User: How does this nanobody sit on its target, a DUF3253 domain-containing protein from Burkholderiales?

Target: MRADDRREIEAIATAILGHLQTYPLAADSAAGVAQWWLGPPHDGASLHQVEQALEVLVARGVLRRLRLSDGGILYSQVLPTQQ

Starting design: QVQLQESGGGLVQAGGSLRLSCAASGSIFSHFPNGWYRQAPGKEREFVAAILSGGRTNYADSVKGRFTISRDNAKNTVYLQMNSLKPEDTAVYYCAVRDFSIPYGLYWGQGTQVTVSS

The two are predicted to dock like this:
């Protein structure tokens, strides 16, 4: 991943964390995050960029994945007091 | 429970305008994100627009510049102003509420038909 792309992915990840600071129990698919959690300037982020940002946060232990029965994935916060 | 009632659909010529409304019971739009989805025959339901916490808005690329979402907190109602309508905007339009206090909280209305003739 190029440095420019990494910085944009980090900015999206920071916006996701900001949403979770307001709504700690929120959980959504990557499409839902793109549609409902991110406004300007991140409202133009591609689904792939949003997925990359979510996966960065999973790798850091901030989010976890929940696999749905239809194969879909939801992302939710790993709450600090329960780690 | 949230109950959602859409209205304002109908038949309109290409280039025309419609305003959709969605009234909610049991919750208030000012505290939760609200939005619109649409579904054309034989296609999957797709995102159209949302009004987020704090009043920020988000739009599908296909409707940016043509559609405007807004909300009237006193009437507990969200609107979709649709301008410069195209035949490809023909769909059933659904009001939605995102409830971030519940994991994956998303509620739908019954839908209102919009038909754009050329």
């Amino acid at each position: 991943m190029r440095a420019d792309d990494r910085r944009e992915i980090e900015a999206i990840a920071t916006a996701i964390l900001g949403h979770l600071q307001t709504y700690p129990l929120a959980a959504d698919s990557a499409a839902g995050v793109a549609q409902w959690w991110l406004g300007p300037p991140h409202d133009g982020a591609s689904l792939h960029q949003v997925e990359q940002a979510l996966e960065v946060l999973v790798a850091r232990g901030v989010l976890r994945r929940l696999r749905l029965s239809d194969g879909g994935i939801l992302y939710s916060q790993v709450l600090p007091t329960q780690q | 429970q949230v109950q959602l009632q859409e209205s304002g659909g109908g038949l309109v010529q290409a280039g025309g305008s419609l305003r959709l409304s969605c009234a909610a019971s049991g919750s208030i739009f000012s505290h939760f994100p609200n939005g619109w989805y649409r579904q054309a025959p034989g296609k999957e339901r797709e995102f159209v627009a949302a009004i987020l916490s704090g009043g920020r808005t988000n739009y599908a690329d296909s409707v940016k510049g043509r559609f405007t979402i807004s909300r009237d907190n006193a009437k507990n109602t969200v609107y979709l102003q649709m301008n410069s309508l195209k035949p490809e905007d023909t769909a059933v339009y659904y009001c939605a509420v995102r409830d971030f206090s519940i994991p994956y909280g998303l509620y739908w209305g019954q839908g209102t038909q919009v038909t754009v003739s050329s």

Model: All structures and outcomes here are computed, not measured, and real binding may differ. Numbering is sequential along each chain.

The binder surrounds the target's helical Trp36 with Pro33 from CDR1, Ala50 and Leu52 from CDR2, Arg98 and Phe100 from CDR3, and framework residues Tyr37 and Phe47. Binder Arg98 also forms a salt bridge with target Asp28.

User: Is the P103Y, L106M variant a weaker or stronger partner for the target?

Model: Neither, by prediction. In CDR3, Pro103 only grazes target Leu25 and Ala27, whereas tyrosine rests against Ala27 and Leu66. Methionine, like leucine, just brushes target Trp36, and binder Phe32 gains contact with target Tyr23. The added packing brings no evident benefit, so the starting sequence remains the working design.

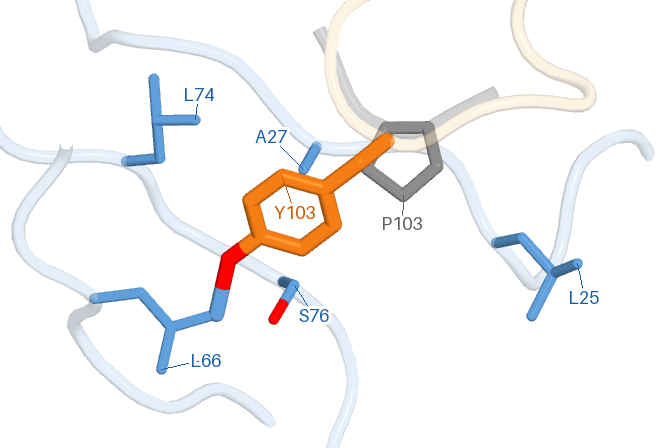
P103Y beside target Leu25, Ala27 and Leu66, with the old side chain gray, the new orange and target residues blue. The close-ups each come from a single predicted structure, whose polar contacts are dashed; the description keeps to bonds found in a majority of the models.

User: Does R56Q reduce the binder's affinity?

Model: No, predicted affinity rises greatly. In CDR2, Arg56 skims target loop residues Gly39 and Pro40, while glutamine settles against Pro40. Binder Phe32 also meets target Tyr23. A shorter, neutral side chain may fit this uncharged patch better. R56Q joins the working design.

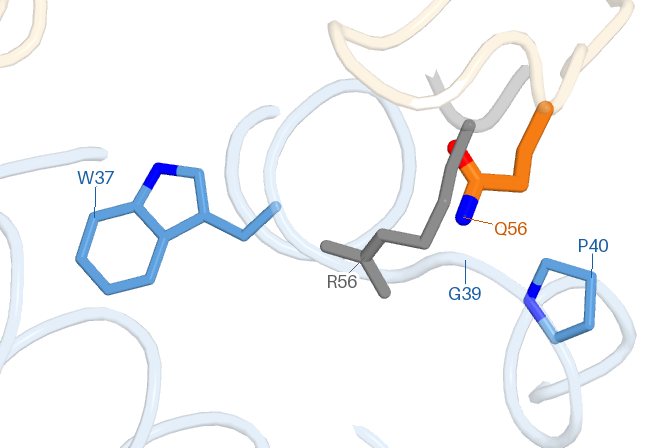
R56Q near target Trp37, Gly39 and Pro40.

User: Does Y104I sacrifice binding strength?

Model: Yes, modelled strength falls. Tyr104 in CDR3 lies against target Asp28 and Leu74 and shares a backbone-to-backbone hydrogen bond with target Ala27. Isoleucine keeps only the Leu74 contact, suggesting that the ring helps seat the loop in this design. Tyrosine stays.

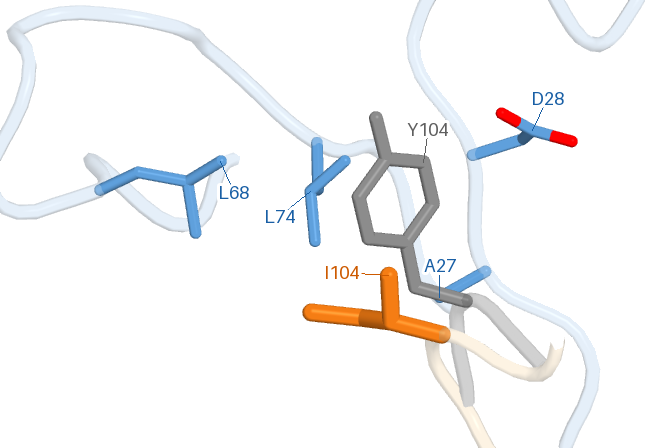
Y104I near target Ala27, Asp28 and Leu74.

User: Does G35R make the binder stick better?

Model: No, predicted binding is far worse. Gly35 in CDR1 lightly touches target Trp36, and with arginine the binder has no reliable placement. There may be too little room for a long, charged side chain. The change is dropped.

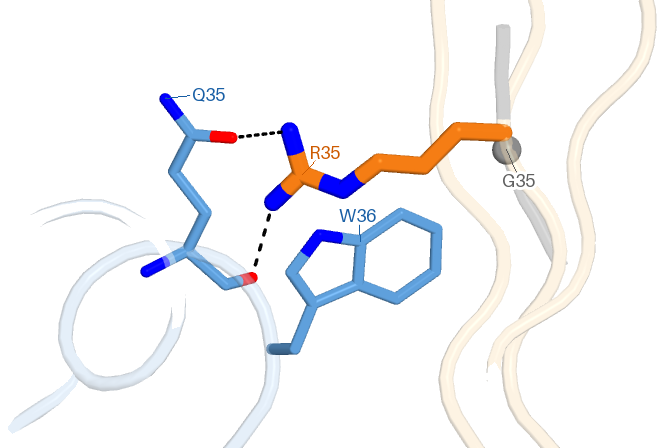
G35R beside target Gln35 and Trp36.

User: Predict the consequence of N34I with Y104I for target engagement.

Model: Probably weaker engagement. Position 34 in CDR1 hardly reaches target Trp36 with either residue. Binder Ile104 again loses the Ala27 bond and Asp28 contact on the target. Binder Arg98 gains a hydrogen bond to that alanine's backbone, apparently too little to compensate. Neither change is kept.

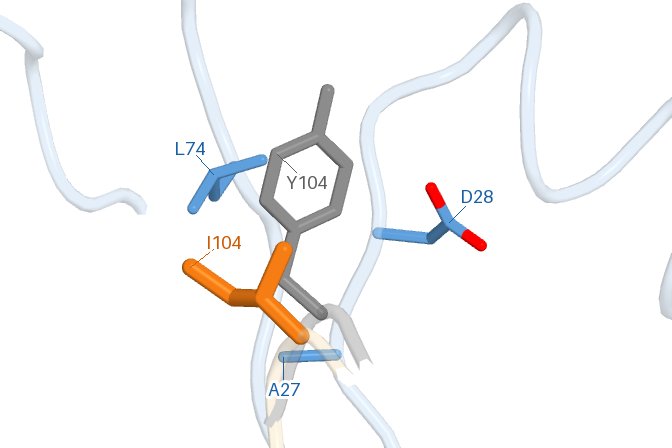
Y104I with target Ala27, Asp28 and Leu74.

User: How does binding shift, if at all, with F32V and F100Y?

Model: Computed binding shifts sharply downward. Binder Phe32 leans on target Tyr23, while binder Phe100 nestles among target His19, Tyr23, Ala26, Trp36 and Trp37. The variant has no dependable pose. Burying tyrosine's hydroxyl could be costly, but valine may share the blame. Both are discarded.

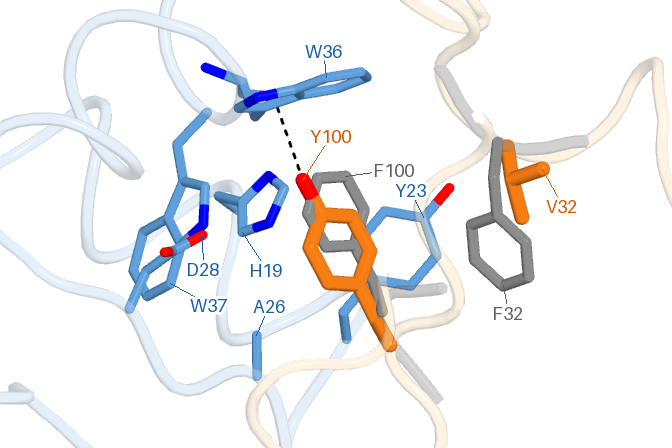
F100Y and F32V near target His19, Tyr23, Trp36 and Trp37.

User: Is the N58G, F100R variant a weaker or stronger partner?

Model: Much weaker, the prediction suggests. Asn58 in CDR2 hydrogen-bonds to the backbone of target Gln35, and glycine removes its side chain. Arginine brings charge where binder Phe100 meets aromatic rings. Either could hurt, and the variant's placement is too uncertain to tell. Neither is retained.

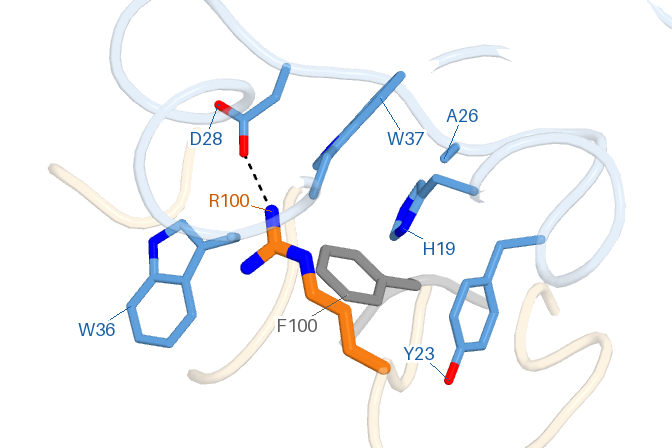
F100R near target His19, Tyr23, Trp36 and Trp37.

User: Do G35V and Y104H reduce affinity?

Model: Yes, expected affinity drops steeply, and no convincing pose emerges. Valine may crowd target Trp36, which glycine merely brushes, while histidine may not replace tyrosine against target Asp28 and Leu74. Their effects cannot be separated, and the working design stands.

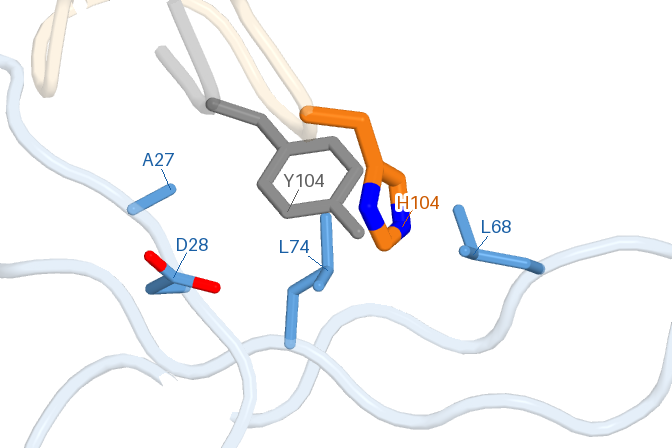
Y104H near target Ala27, Asp28 and Leu74.

User: Does L52G sacrifice binding strength?

Model: Yes, a great deal of predicted strength. Binder Leu52 presses against target Trp36, and with glycine the complex is uncertain. Losing that hydrophobic cover, and perhaps loosening CDR2, could explain it. Leucine stays.

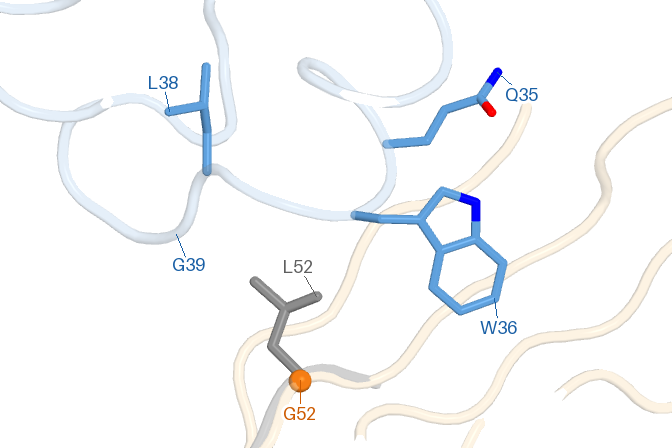
L52G, overlaid on the earlier design's pose, near target Gln35 and Trp36.

User: Do F32M and F100W make the binder stick better?

Model: No, modelled binding stays roughly level. Binder Met32 loses phenylalanine's contact with target Tyr23, but binder Trp100 keeps the same neighbours as Phe100. This patch seems to accept another large hydrophobic ring, and the position 32 contact looks dispensable. Neither change is adopted.

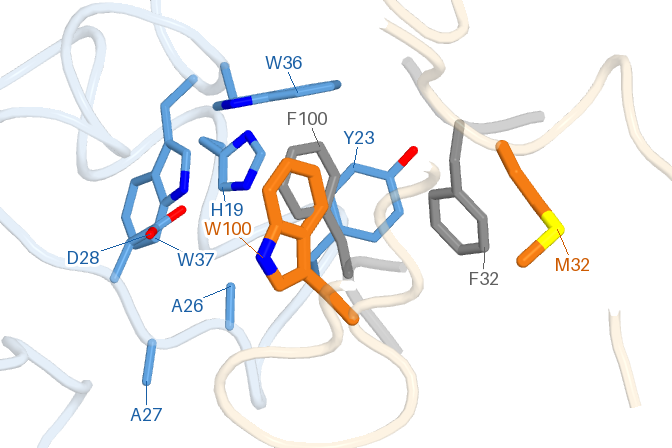
F100W and F32M near target His19, Tyr23, Trp36 and Trp37.

User: Predict what L52I with F100K does to engagement.

Model: Probably far weaker engagement, with no trustworthy pose. Both original residues touch target Trp36. Lysine puts charge into an aromatic patch, and isoleucine branches closer to the backbone than leucine, so either might spoil the fit. Both are dropped.

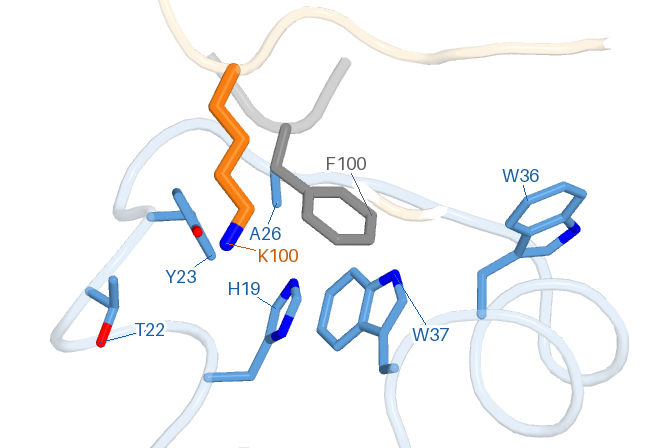
F100K, overlaid on the earlier design's pose, near target His19, Tyr23 and Trp36.

User: How does binding shift, if at all, with R98K and Y104I?

Model: It shifts upward in the prediction. Lysine preserves arginine's salt bridge to target Asp28 and packing against Trp36. Isoleucine loses tyrosine's Asp28 contact but keeps target Leu74 and, this time, the Ala27 backbone bond. Binder Pro103 and Leu106 now rest on target Ala27 and Trp36 respectively, while binder Phe32 releases target Tyr23 and binder Phe100 releases target Ala26.

Since Y104I alone is unfavorable, lysine plausibly lets CDR3 settle in a way that accommodates isoleucine. Both enter the working design.

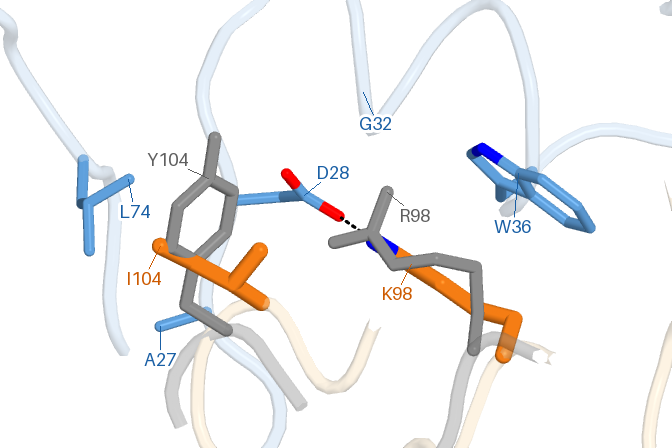
R98K and Y104I near target Ala27, Asp28, Trp36 and Leu74.

User: Is the F100I variant a weaker or stronger partner?

Model: Weaker, as modelled. Isoleucine still touches target His19 and Tyr23, adding a backbone hydrogen bond to His19, and binder Ser101 gains contact with that tyrosine. However, position 100 no longer reaches target Trp36 or Trp37, which probably matters more. Phenylalanine stays.

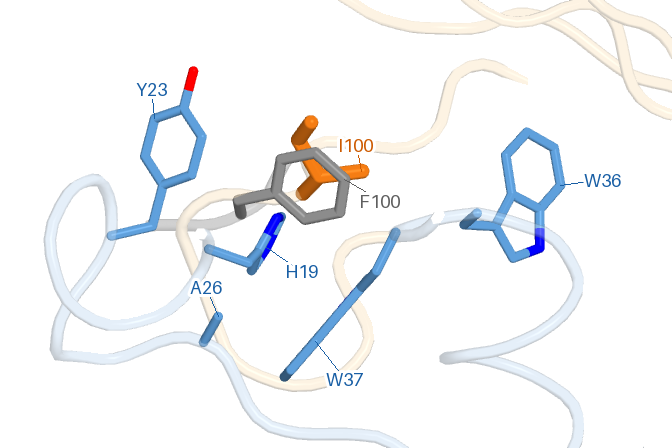
F100I near target His19, Tyr23, Trp36 and Trp37.

User: Does L52D reduce affinity?

Model: Yes, predicted affinity decreases. Aspartate, short and charged, loses leucine's contact with target Trp36. Binder Phe47 also leaves that ring, and binder Asn58 loses hydrogen bonds to the target backbone at Gln35 and Leu38. Although binder Phe32 regains target Tyr23, the CDR2 side appears to loosen. The change is rejected.

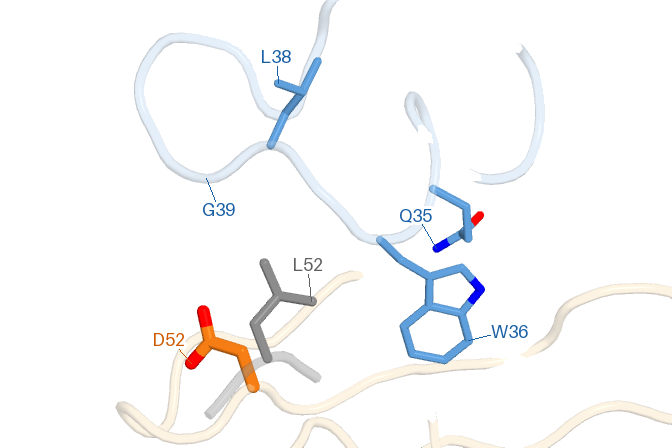
L52D near target Gln35, Trp36 and Leu38.

User: Do L52V and L106A sacrifice binding strength?

Model: Yes, computed strength falls heavily, leaving no clear pose. Both binder leucines touch target Trp36, so shortening them may uncover its ring, though their separate contributions are unknown. Neither change carries forward.

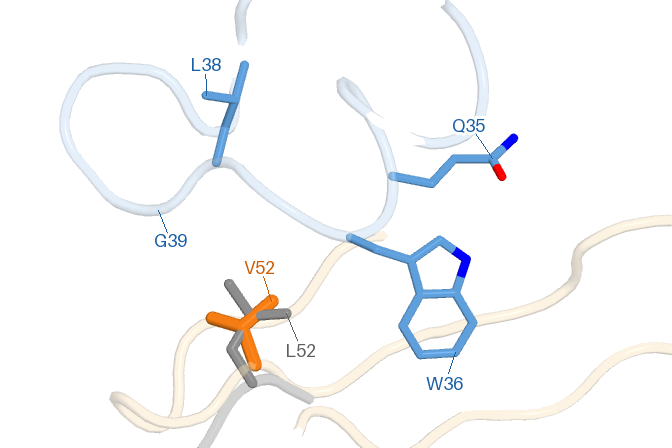
L52V near target Gln35, Trp36 and Leu38.

User: Do N34I and L52F make the binder stick better?

Model: Yes, predicted binding improves. Phenylalanine takes over leucine's packing on target Trp36, which isoleucine, like asparagine, only grazes. Binder Tyr37 gains a hydrogen bond to target Gln35, while binder Asn58 loses one to the backbone of target Leu38. An aromatic ring may cover tryptophan better, but neither change is tested alone. Both join the working design.

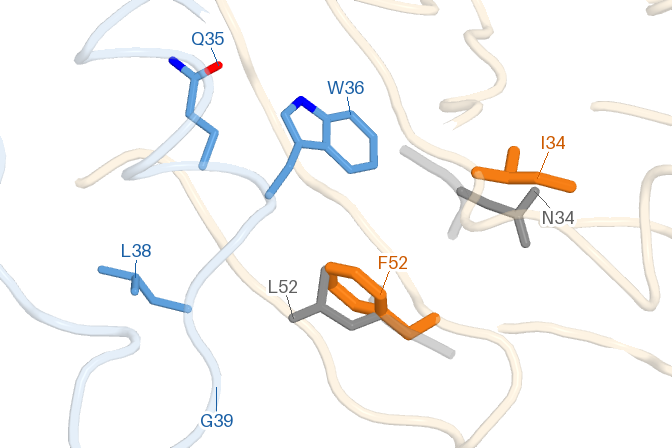
L52F and N34I near target Gln35, Trp36 and Leu38.

User: Predict the consequence of S30R for engagement.

Model: Probably no change. Neither serine nor arginine at this CDR1 position makes lasting contact with the target, so the added charge seems to have no partner. Serine stays.

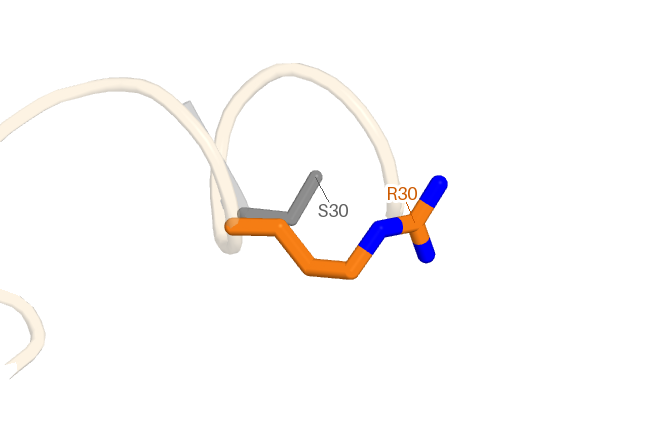
S30R, with no target residue close enough to be drawn.

User: Which design is best overall, and what does this target want?

Model: The best carries N34I, L52F, R56Q, R98K and Y104I. It is predicted to bind far better than the start, with a confidently modelled interface.

Final design: QVQLQESGGGLVQAGGSLRLSCAASGSIFSHFPIGWYRQAPGKEREFVAAIFSGGQTNYADSVKGRFTISRDNAKNTVYLQMNSLKPEDTAVYYCAVKDFSIPIGLYWGQGTQVTVSS

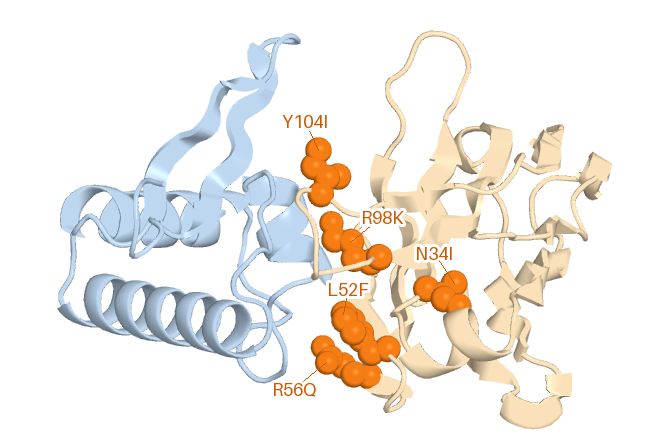
The final complex, with the target pale blue, the binder pale orange and side chains that differ from the start as orange spheres.

The predictions favor a largely hydrophobic enclosure for target Trp36, built from binder Pro33, Tyr37, Phe47, Ala50, Phe52, Lys98, Phe100 and Leu106. Position 52 suits leucine or phenylalanine, and position 100 suits phenylalanine or perhaps tryptophan, reaching target His19, Tyr23 and both tryptophans.

Around that core, they favor binder Gln56 against target Pro40, hydrogen bonds from binder Tyr37 and Asn58 to target Gln35, and a positive charge at 98 facing target Asp28. Binder position 104 should pair with the backbone of target Ala27 and cover Leu74, which isoleucine achieves only alongside lysine at 98.

They argue against arginine at binder position 35, glycine or aspartate at 52, and isoleucine at 100. Valine at 35, charge or tyrosine at 100, and shortening 52 and 106 together also look risky, though that evidence comes only from paired changes.